Scientist: The target is a ChrR-like cupin domain-containing protein from Colletotrichum: MPLAPKVWIKLVKLSPETGSYTVIVRAEKGGVLPRHRHIESAEIYVIRGDGKHPQTGHFAQGDYVSERKGAVHDPLVFEDEVEMFMMSNGPSAFIDDEGRDLFLMDVPMLQHLADSTSEATCLCEDLNIS

The starting antibody Fv, numbered sequentially along its heavy (H:) and light (L:) chains, is: VH: QVQLKESGPGLVAPSQSLSITCTVSGFSDPFVIDNWIRQPPGKGLEWLGMILDDGGTTYNSALKSRLSITKDNSKSQVFLKMNSLQTDDTARYYCARRYFPFFDDEPRYYWGQGTLVTVSA VL: DIQMTQTTSSLSASLGDRVTISCRASHDIIVEFNWYQQKPDGTLKLLIYYTTFLQSGVPSRFSGSGSGTDYSLTISNLEQEDVATYFCQQEYKTPYTFGGGTKLEIK

The predicted pose of the binder on its target:
């Protein structure tokens, strides 16, 4: 499913009861992940590729990245193809330059996107993902 | 197709208020940002402000004291109000809708045709 | 505020030419940068968003590039319908300022 310019996600797990979710993120060279905030913490494992994040520095295949609750990131431009496994303990927010929420990435939104794109491969099918 | 259409007064006297309505038709999507931009005759574009899907606003600081942007999602309408008009507020006023972030194949920016507002005694 | 500068206010070229229009930001805007086309009748449309992405319906002869503070729009194989004024805009920090515009004419 498209998330951002040249950035896609695959839903792995949605947990409405806790608000957590797990996705695989894939970015092509030149992909852009807009400015965002991790409302809750997230855990990231770099499956393949490498990149440079303005706030967290260089990351590469095999790296484990732990994002603290409240972490804010400027836009990330992917200079090379990257694939990452991410478990988020709650919502993330795409934000403007003053830190206001433009859009929440949370379980309800990911469920809505899954329903709209006919992606039915989520492990949480018994949670009424259709 | 998504279409935006501005509706405004055409001619307004100095010191009065301007009200413009932007009506959006053709498609409804959550997660939009609605912008107002103006262009004085023969000049460039000036960003006036925006309103987020939840009603939060940001204004160009040069005009902030005179601007109010509101919306009615049930009618798919966005409103611009500008107080204390002067002749240099004469411009074509545009609304534009930005979809953000891109969760489908068609992330879009759409512009209205613009409406001319002349401020003249 | 972030200033957007298009130093070329007017540009004249022949049909079929390759034309490049430049825009410079006063601050790093991290590719949050758009190109717009304004036809002579005043009609505006987005051409390119996030520096390189074509809006749906825009011909592939339009392309964008740049990073940091320096950005450009390229039109290959110039056509008569490309007669317009081209504006750049940053969306990194409010107010989302525009460049002064570059008017493109066909000789």
């Amino acid at each position: 499913m498209p998330l951002a310019p040249k950035v896609w996600i695959k839903l792995v797990k949605l947990s409405p009861e806790t608000g957590s979710y797990t996705v695989i993120v894939r970015a092509e060279k030149g992909g852009v992940l807009p400015r965002h905030r991790h409302i809750e913490s997230a855990e990231i494992y770099v499956i393949r590729g490498d990149g440079k994040h303005p706030q967290t520095g260089h990351f590469a295949q095999g790296d484990y990245v732990s994002e603290r609750k409240g972490a804010v990131h400027d836009p990330l431009v992917f200079e090379d193809e990257v694939e990452m496994f991410m478990m988020s303990n709650g919502p993330s927010a795409f934000i403007d330059d003053e830190g206001r929420d433009l859009f929440l990435m949370d379980v309800p939104m990911l469920q809505h996107l899954a329903d709209s794109t006919s992606e039915a491969t989520c492990l949480c099918e018994d949670l009424n993902i259709s | 197709q998504v279409q935006l259409k501005e509706s405004g007064p055409g001619l307004v006297a100095p010191s009065q208020s301007l009200s413009i309505t932007c009506t959006v038709s053709g498609f409804s999507d959550p997660f939009v940002i609605d912008n107002w931009i103006r262009q004085p005759p023969g000049k460039g574009l000036e960003w006036l402000g925006m309103i987020l899907d939840d009603g939060g606003t940001t204004y160009n600081s040069a005009l902030k004291s005179r601007l109010s942007i509101t919306k009615d999602n049930s009618k798919s309408q966005v409103f611009l109000k500008m107080n204390s008009l002067q002749t240099d507020d004469t411009a074509r006023y545009y609304c534009a809708r930005r979809y953000f972030p891109f969760f489908d194949d068609e992330p879009r920016y759409y512009w209205g045709q613009g409406t001319l507002v002349t401020v003249s005694a | 505020d972030i200033q957007m500068t298009q130093t070329t206010s007017s540009l004249s070229a022949s049909l079929g030419d390759r034309v490049t229009i430049s825009c410079r930001a006063s601050h790093d805007i991290i590719v949050e940068f758009n190109w717009y086309q304004q036809k002579p009748d005043g009609t505006l449309k987005l051409l390119i968003y996030y520096t390189t992405f074509l809006q749906s319906g825009v011909p592939s002869r339009f392309s964008g590039s740049g990073s940091g503070t320096d950005y450009s729009l390229t039109i290959s194989n110039l056509e008569q319908e490309d007669v317009a004024t081209y504006f750049c805009q940053q969306e990194y920090k409010t107010p989302y300022t525009f460049g002064g515009g570059t008017k493109l004419e066909i000789k």

Colleague: All structures and binding effects here are model predictions, and experiments might show something different.

Scientist: What happens with the swap of L:phenylalanine 53 to glutamate?

Colleague: This CDR-L2 ring rests against target Pro5 and Lys6. With glutamate, predicted binding is far weaker. The model cannot place the mutant reliably, but a charged group is probably a poor substitute for a ring against proline, even with a lysine nearby.

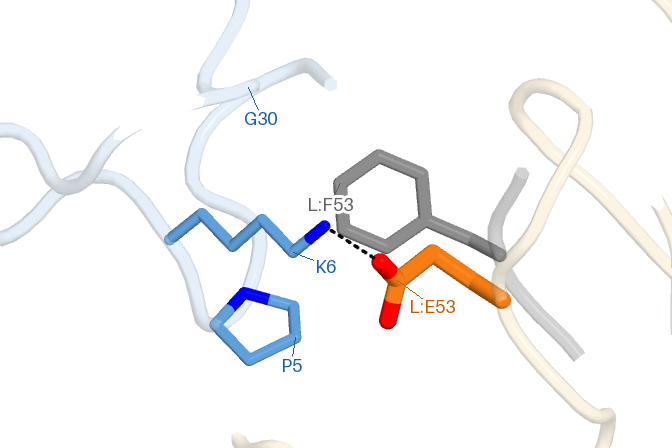
L:phenylalanine 53 to glutamate, with the old side chain gray, the new one orange, and target Pro5, Lys6 and Gly30 blue. Only one of the repeated predictions is pictured each time, with dashes for its possible hydrogen bonds; the discussion ignores those that don't recur across predictions.

Scientist: What about H:phenylalanine 103 to glycine together with L:threonine 94 to tyrosine?

Colleague: The CDR-H3 phenylalanine touches target Leu113, and the CDR-L3 threonine hydrogen-bonds to target Asp97 through backbone and side chain. The mutant is inferior by the score. Its pose is uncertain, and either lost nonpolar contact or disturbed hydrogen bonding could be responsible.

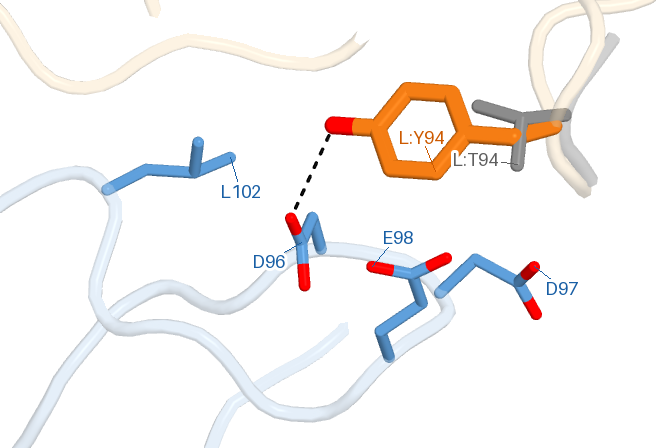
L:threonine 94 to tyrosine, near target Asp96, Asp97, Glu98 and Leu102.

Scientist: And L:phenylalanine 53 to tyrosine?

Colleague: That adds a hydroxyl to the ring lying on target Pro5 and Lys6. Predicted affinity is much lower. No dependable pose emerges, though the result suggests that aromaticity is not enough and the site resists extra length or polarity.

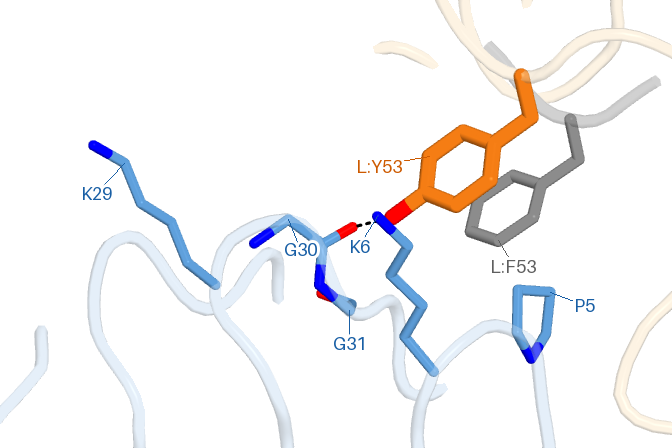
L:phenylalanine 53 to tyrosine, near target Pro5, Lys6 and Gly30.

Scientist: How does L:isoleucine 30 to serine fare with L:tyrosine 92 to tryptophan?

Colleague: The isoleucine, in CDR-L1, contacts target Asp74 and Pro75. The tyrosine, in CDR-L3, lies against target Arg35 and makes a backbone hydrogen bond to it. Predicted binding is about the same. Serine only grazes Pro75, while tryptophan covers Arg35, Asp74 and Pro75, so the larger ring may make up for the lost contacts.

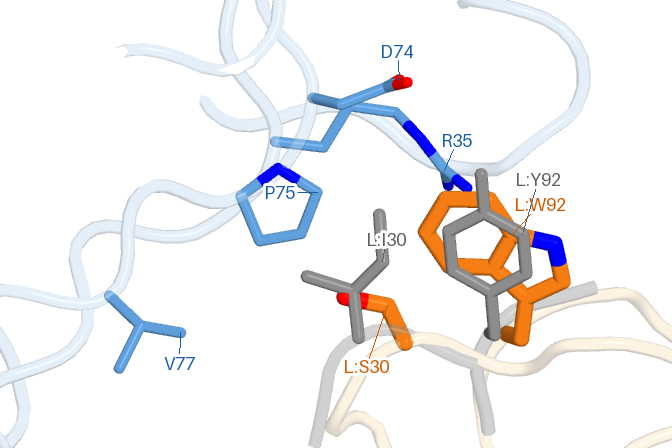
L:tyrosine 92 to tryptophan and L:isoleucine 30 to serine, with target Arg35, Asp74 and Pro75.

Scientist: What does H:glycine 56 to arginine do?

Colleague: This CDR-H2 glycine hardly reaches target Arg100. The mutant is level by the score. Arginine hydrogen-bonds to the backbone of target Asp101, but H:Ile33 loses contact with target Leu102, which may cancel the gain.

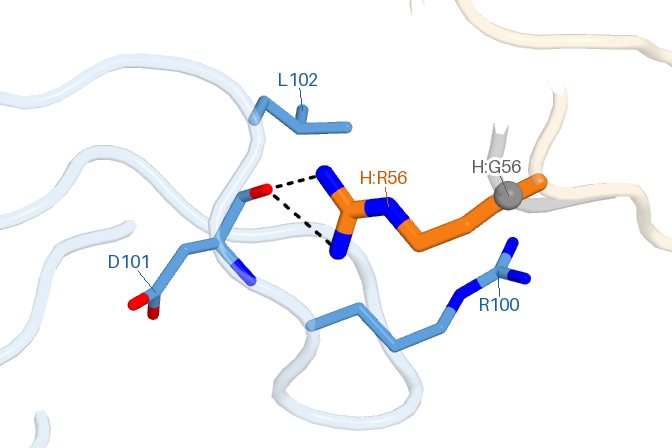
H:glycine 56 to arginine, beside target Arg100, Asp101 and Leu102.

Scientist: And shortening L:glutamate 32 to aspartate?

Colleague: The glutamate, in CDR-L1, leans on target Pro75. Predicted affinity is essentially unchanged. Aspartate makes no lasting contact, while L:Tyr50 picks up target Pro34, perhaps in compensation.

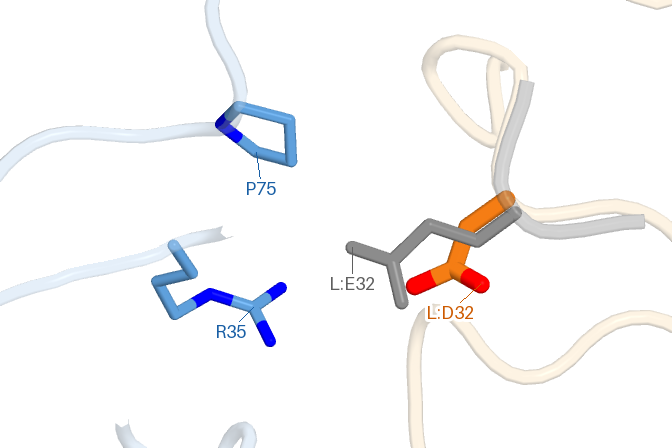
L:glutamate 32 to aspartate, with target Arg35 and Pro75.

Scientist: What comes of H:phenylalanine 102 to histidine?

Colleague: This CDR-H3 ring sits on target Ala4 and Pro5. By the model, the mutant is about as likely to bind. The more polar histidine only brushes target Leu3 and Ala4, but L:Tyr92 gains packing and a hydrogen bond with target Asp74, possibly balancing the loss.

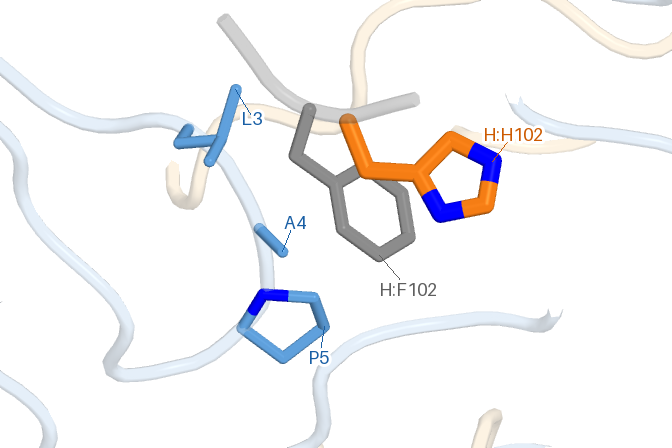
H:phenylalanine 102 to histidine, near target Leu3, Ala4 and Pro5.

Scientist: Suppose H:leucine 52 to glutamate comes with L:tyrosine 92 to arginine?

Colleague: The CDR-H2 leucine touches target Leu102, and the tyrosine engages target Arg35. The modelled interface holds steady overall. H:Glu52 forms a salt bridge with target Arg100 but sits near target Asp96, while L:Arg92 bridges to target Asp74 but sits near Arg35. Each new charge thus meets both attraction and repulsion, which may offset each other. Nearby contacts also shift, with L:Glu32 now pairing with Arg35.

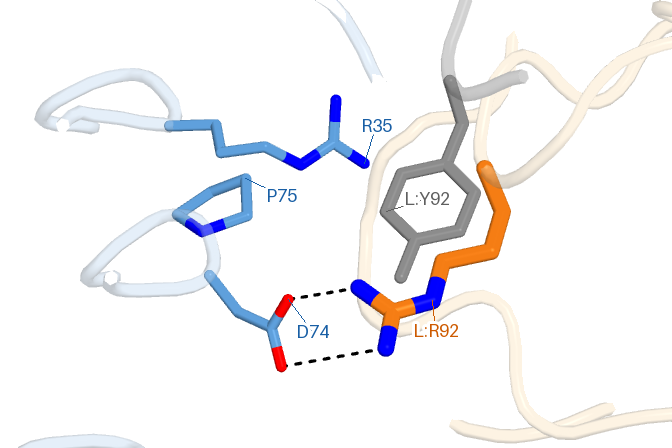
L:tyrosine 92 to arginine, among target Arg35, Asp74 and Pro75.

Scientist: What about L:tyrosine 50 to leucine plus L:phenylalanine 53 to glutamate?

Colleague: Both CDR-L2 rings touch target Pro5, with the tyrosine also on target Val32 and the phenylalanine on Lys6. The mutant is far less likely to bind, by the model, and has no trustworthy pose. The glutamate swap is very damaging alone, so this says little about leucine.

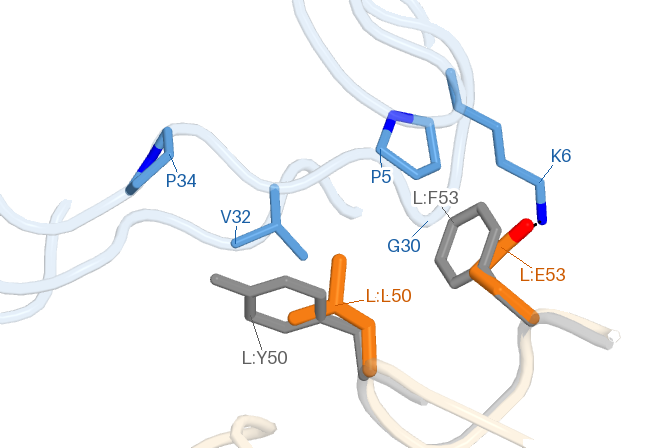
L:phenylalanine 53 to glutamate and L:tyrosine 50 to leucine, with target Pro5, Lys6 and Val32.

Scientist: And L:tyrosine 50 to isoleucine with L:tyrosine 96 to lysine?

Colleague: L:Tyr50 covers target Pro5 and Val32, while L:Tyr96, in CDR-L3, skims target Asp96 and Asp97. Predicted binding is comparable, so the starting sequence remains the working design. Isoleucine keeps only Val32, and lysine forms a salt bridge with Asp97 that may repay the lost packing.

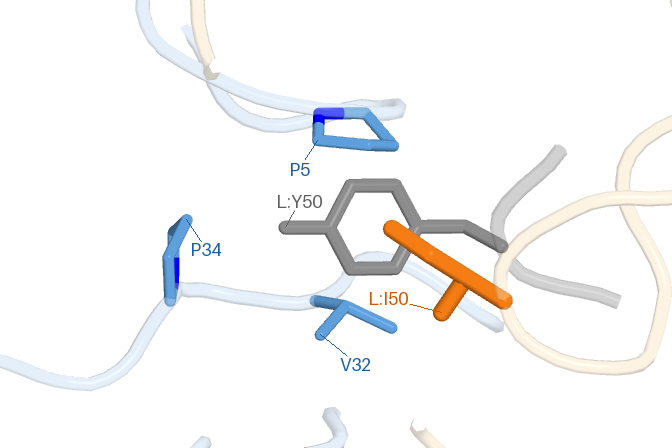
L:tyrosine 50 to isoleucine, near target Pro5, Val32 and Pro34.

Scientist: How does H:phenylalanine 31 to asparagine turn out?

Colleague: This CDR-H1 ring meets target Phe103. The modelled interface improves, and the mutant becomes the working design. Asparagine still touches that residue. H:Thr58 gains packing and a hydrogen bond with target Glu98, and H:Phe102 reaches target Pro34, although L:Lys93 loosens from target Asp97. The smaller side chain may let neighbouring loops settle more closely.

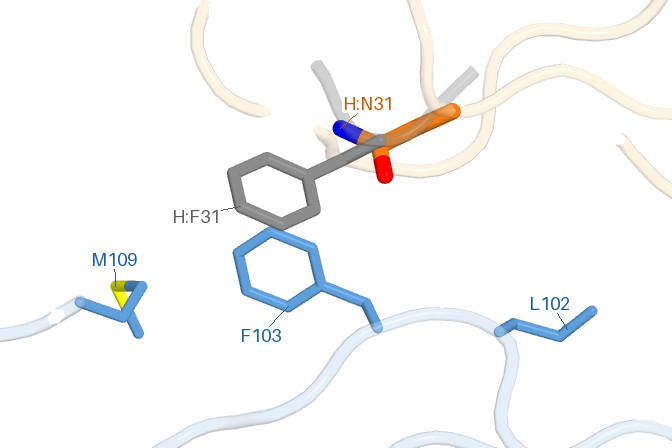
H:phenylalanine 31 to asparagine, with target Leu102, Phe103 and Met109.

Scientist: On that background, what does L:lysine 93 to glutamine do?

Colleague: The CDR-L3 lysine now has only marginal contact with target Asp97. Predicted affinity is lower after the swap. Glutamine's contact is just as marginal, and H:Phe102 loses target Ala4. Lysine's positive charge may help near this acidic loop even without a close pairing.

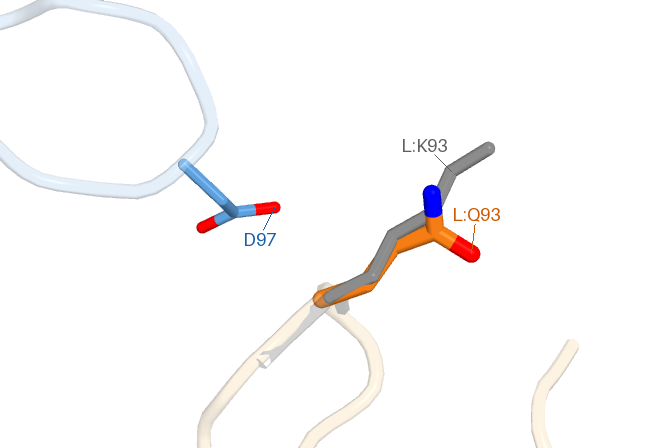
L:lysine 93 to glutamine, beside target Asp97.

Scientist: What if H:glycine 56 to proline accompanies L:lysine 93 to glutamine?

Colleague: The glycine lies at the edge of target Arg100, and the lysine at the edge of target Asp97. This mutant is far inferior by the score, and its placement is unresolved. The drop exceeds that for glutamine alone, suggesting proline adds harm. Since arginine is tolerated there in an earlier mutant, proline's constrained backbone is a likelier cause than bulk.

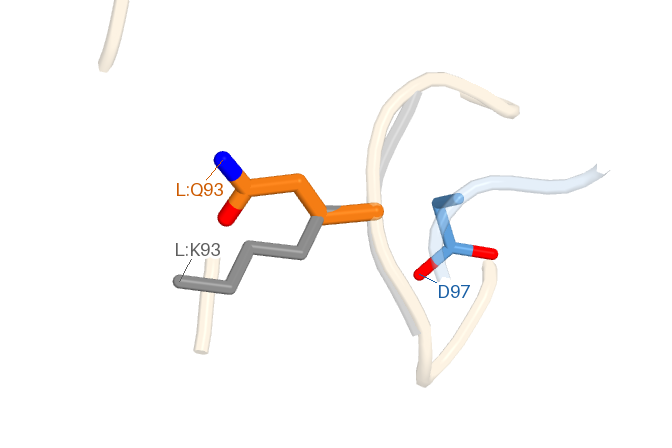
L:lysine 93 to glutamine near target Asp97, with the mutant laid onto the earlier design's pose.

Scientist: And L:phenylalanine 53 to glycine?

Colleague: In the working design, the ring spans target Pro5, Lys6 and Val32. The modelled interface deteriorates sharply. Glycine holds no stable contact and H:Phe102 leaves target Ala4. New contacts, from L:Tyr49 to Pro5 and from H:Phe102 to target Phe103, apparently cannot compensate. Taken with glutamate and tyrosine, this points to a close nonpolar fit for phenylalanine.

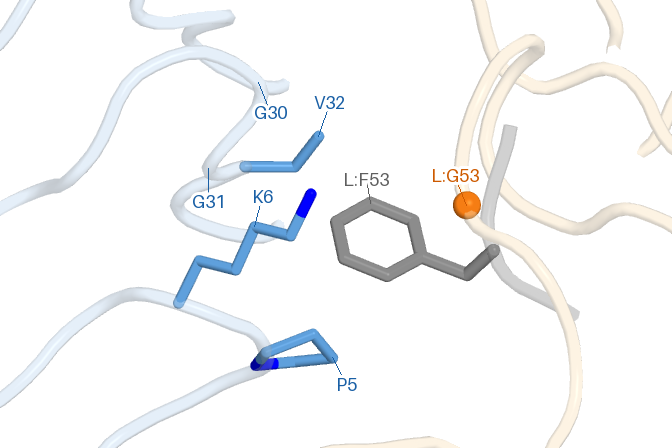
L:phenylalanine 53 to glycine, with target Pro5, Lys6 and Val32.

Scientist: What happens with H:leucine 52 to glutamine?

Colleague: Leucine now lies against target Arg100 and Leu102. Predicted binding is much weaker with glutamine. It keeps Leu102 and hydrogen-bonds to the backbone of target Asp101, but H:Thr58 loses its hold on target Glu98, and L:Tyr96 its packing on target Asp97. The new bond may come at the cost of the fit along the rest of that loop.

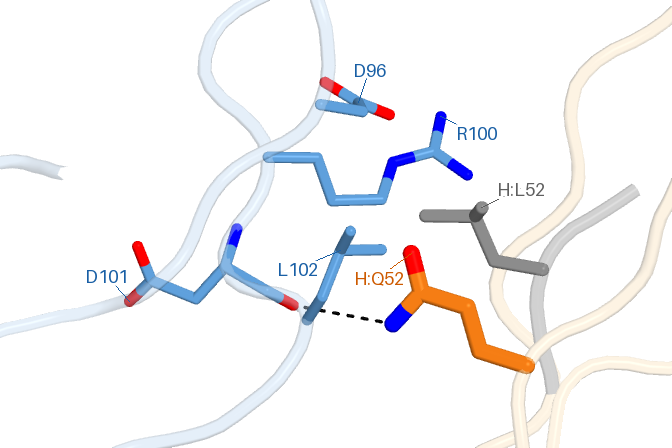
H:leucine 52 to glutamine, near target Arg100, Asp101 and Leu102.

Scientist: How about L:tyrosine 92 to asparagine?

Colleague: Here the tyrosine rests on target Arg35 and Asp74, hydrogen-bonding to both. Predicted affinity is higher, and the swap joins the working design. Asparagine only grazes target Arg35 and Asp97. L:Val31 gains target Pro75, and L:Thr94 trades a hydrogen bond to Asp97 for one to target Glu98. H:Phe100 and H:Phe102 lose target Leu102 and Pro34, respectively. These contacts do not readily explain the gain.

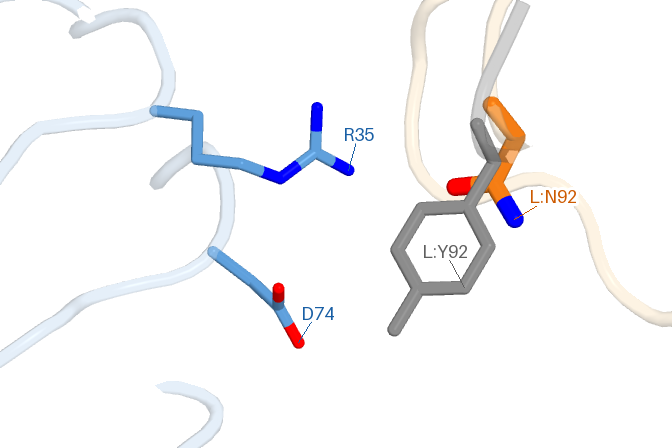
L:tyrosine 92 to asparagine, with target Arg35 and Asp74.

Scientist: And H:leucine 52 to tyrosine with H:aspartate 104 to serine?

Colleague: The leucine contacts target Arg100 and Leu102, while the CDR-H3 aspartate has no regular partner on the target. The mutant is more likely to bind, by the model, and both swaps are kept. Tyrosine retains leucine's contacts and adds packing and a hydrogen bond with target Asp96, while serine stays unengaged. H:Asp54 forms a salt bridge with Arg100, H:Phe100 regains Leu102 and L:Thr94 settles against target Glu98, though H:Thr57 and H:Thr58 lose hydrogen bonds. A ring tipped with a hydroxyl plausibly suits this mixed surface, but neither swap appears alone, so the credit cannot be divided.

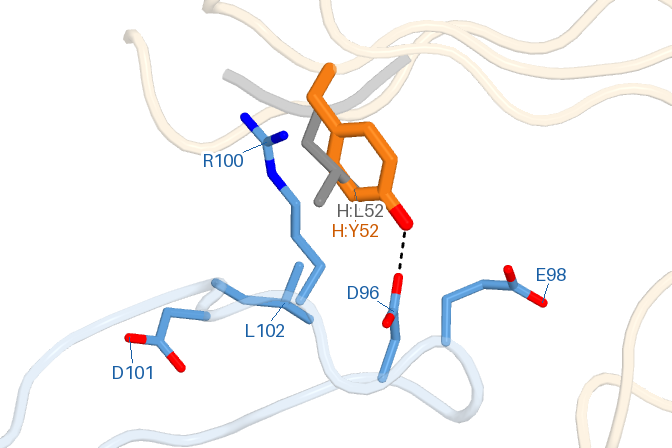
H:leucine 52 to tyrosine, among target Asp96, Arg100 and Leu102.

Scientist: Which design is best overall?

Colleague: The current working design, which is far superior to the start by the score. It carries H:Asn31, H:Tyr52, H:Ser104 and L:Asn92, and its interface is predicted with confidence.

Its sequence is: VH: QVQLKESGPGLVAPSQSLSITCTVSGFSDPNVIDNWIRQPPGKGLEWLGMIYDDGGTTYNSALKSRLSITKDNSKSQVFLKMNSLQTDDTARYYCARRYFPFFSDEPRYYWGQGTLVTVSA VL: DIQMTQTTSSLSASLGDRVTISCRASHDIIVEFNWYQQKPDGTLKLLIYYTTFLQSGVPSRFSGSGSGTDYSLTISNLEQEDVATYFCQQENKTPYTFGGGTKLEIK

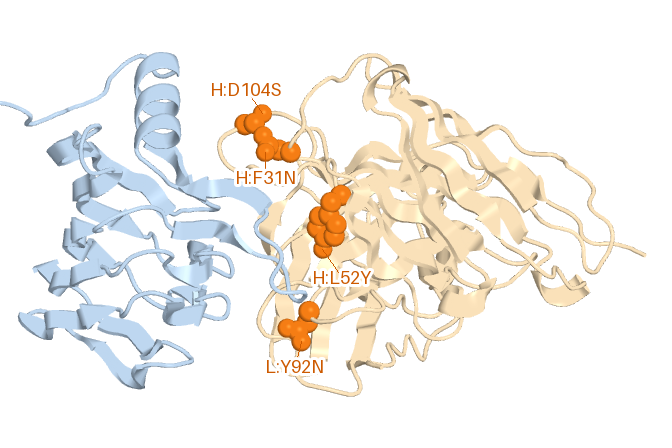
The final complex, with the target pale blue, the binder pale orange and side chains that differ from the start as orange spheres.

Scientist: So what does this target want from a binder?

Colleague: The predictions favor nonpolar cover around target Pro5 and Val32, above all from L:Phe53, with L:Tyr50 beside it. L:Ile30 and L:Val31 cover the area around target Pro75. In CDR-H3, H:Phe100 meets target Leu102 and Phe103, H:Phe103 reaches target Leu113, and H:Phe102, where histidine is tolerated, lies on target Ala4, Pro5 and Pro34.

Along the charged target loop from Asp96 to Arg100, they favor packing combined with well-placed polar groups: H:Tyr52, seen only together with H:Ser104, an acid at H:Asp54, and hydrogen bonds from L:Thr94 and L:Tyr96. L:Glu32 supplies an acid for target Arg35. Bigger is not always better, since H:Asn31 and L:Asn92 are preferred to the original rings.

They argue against glutamate, tyrosine or glycine in place of L:Phe53, against glutamine at H:52 or L:93, against pairing H:Gly103 with L:Tyr94, and probably against proline at H:56. An added salt bridge or hydrogen bond need not raise predicted affinity, especially when a like charge sits nearby or neighbouring contacts are lost.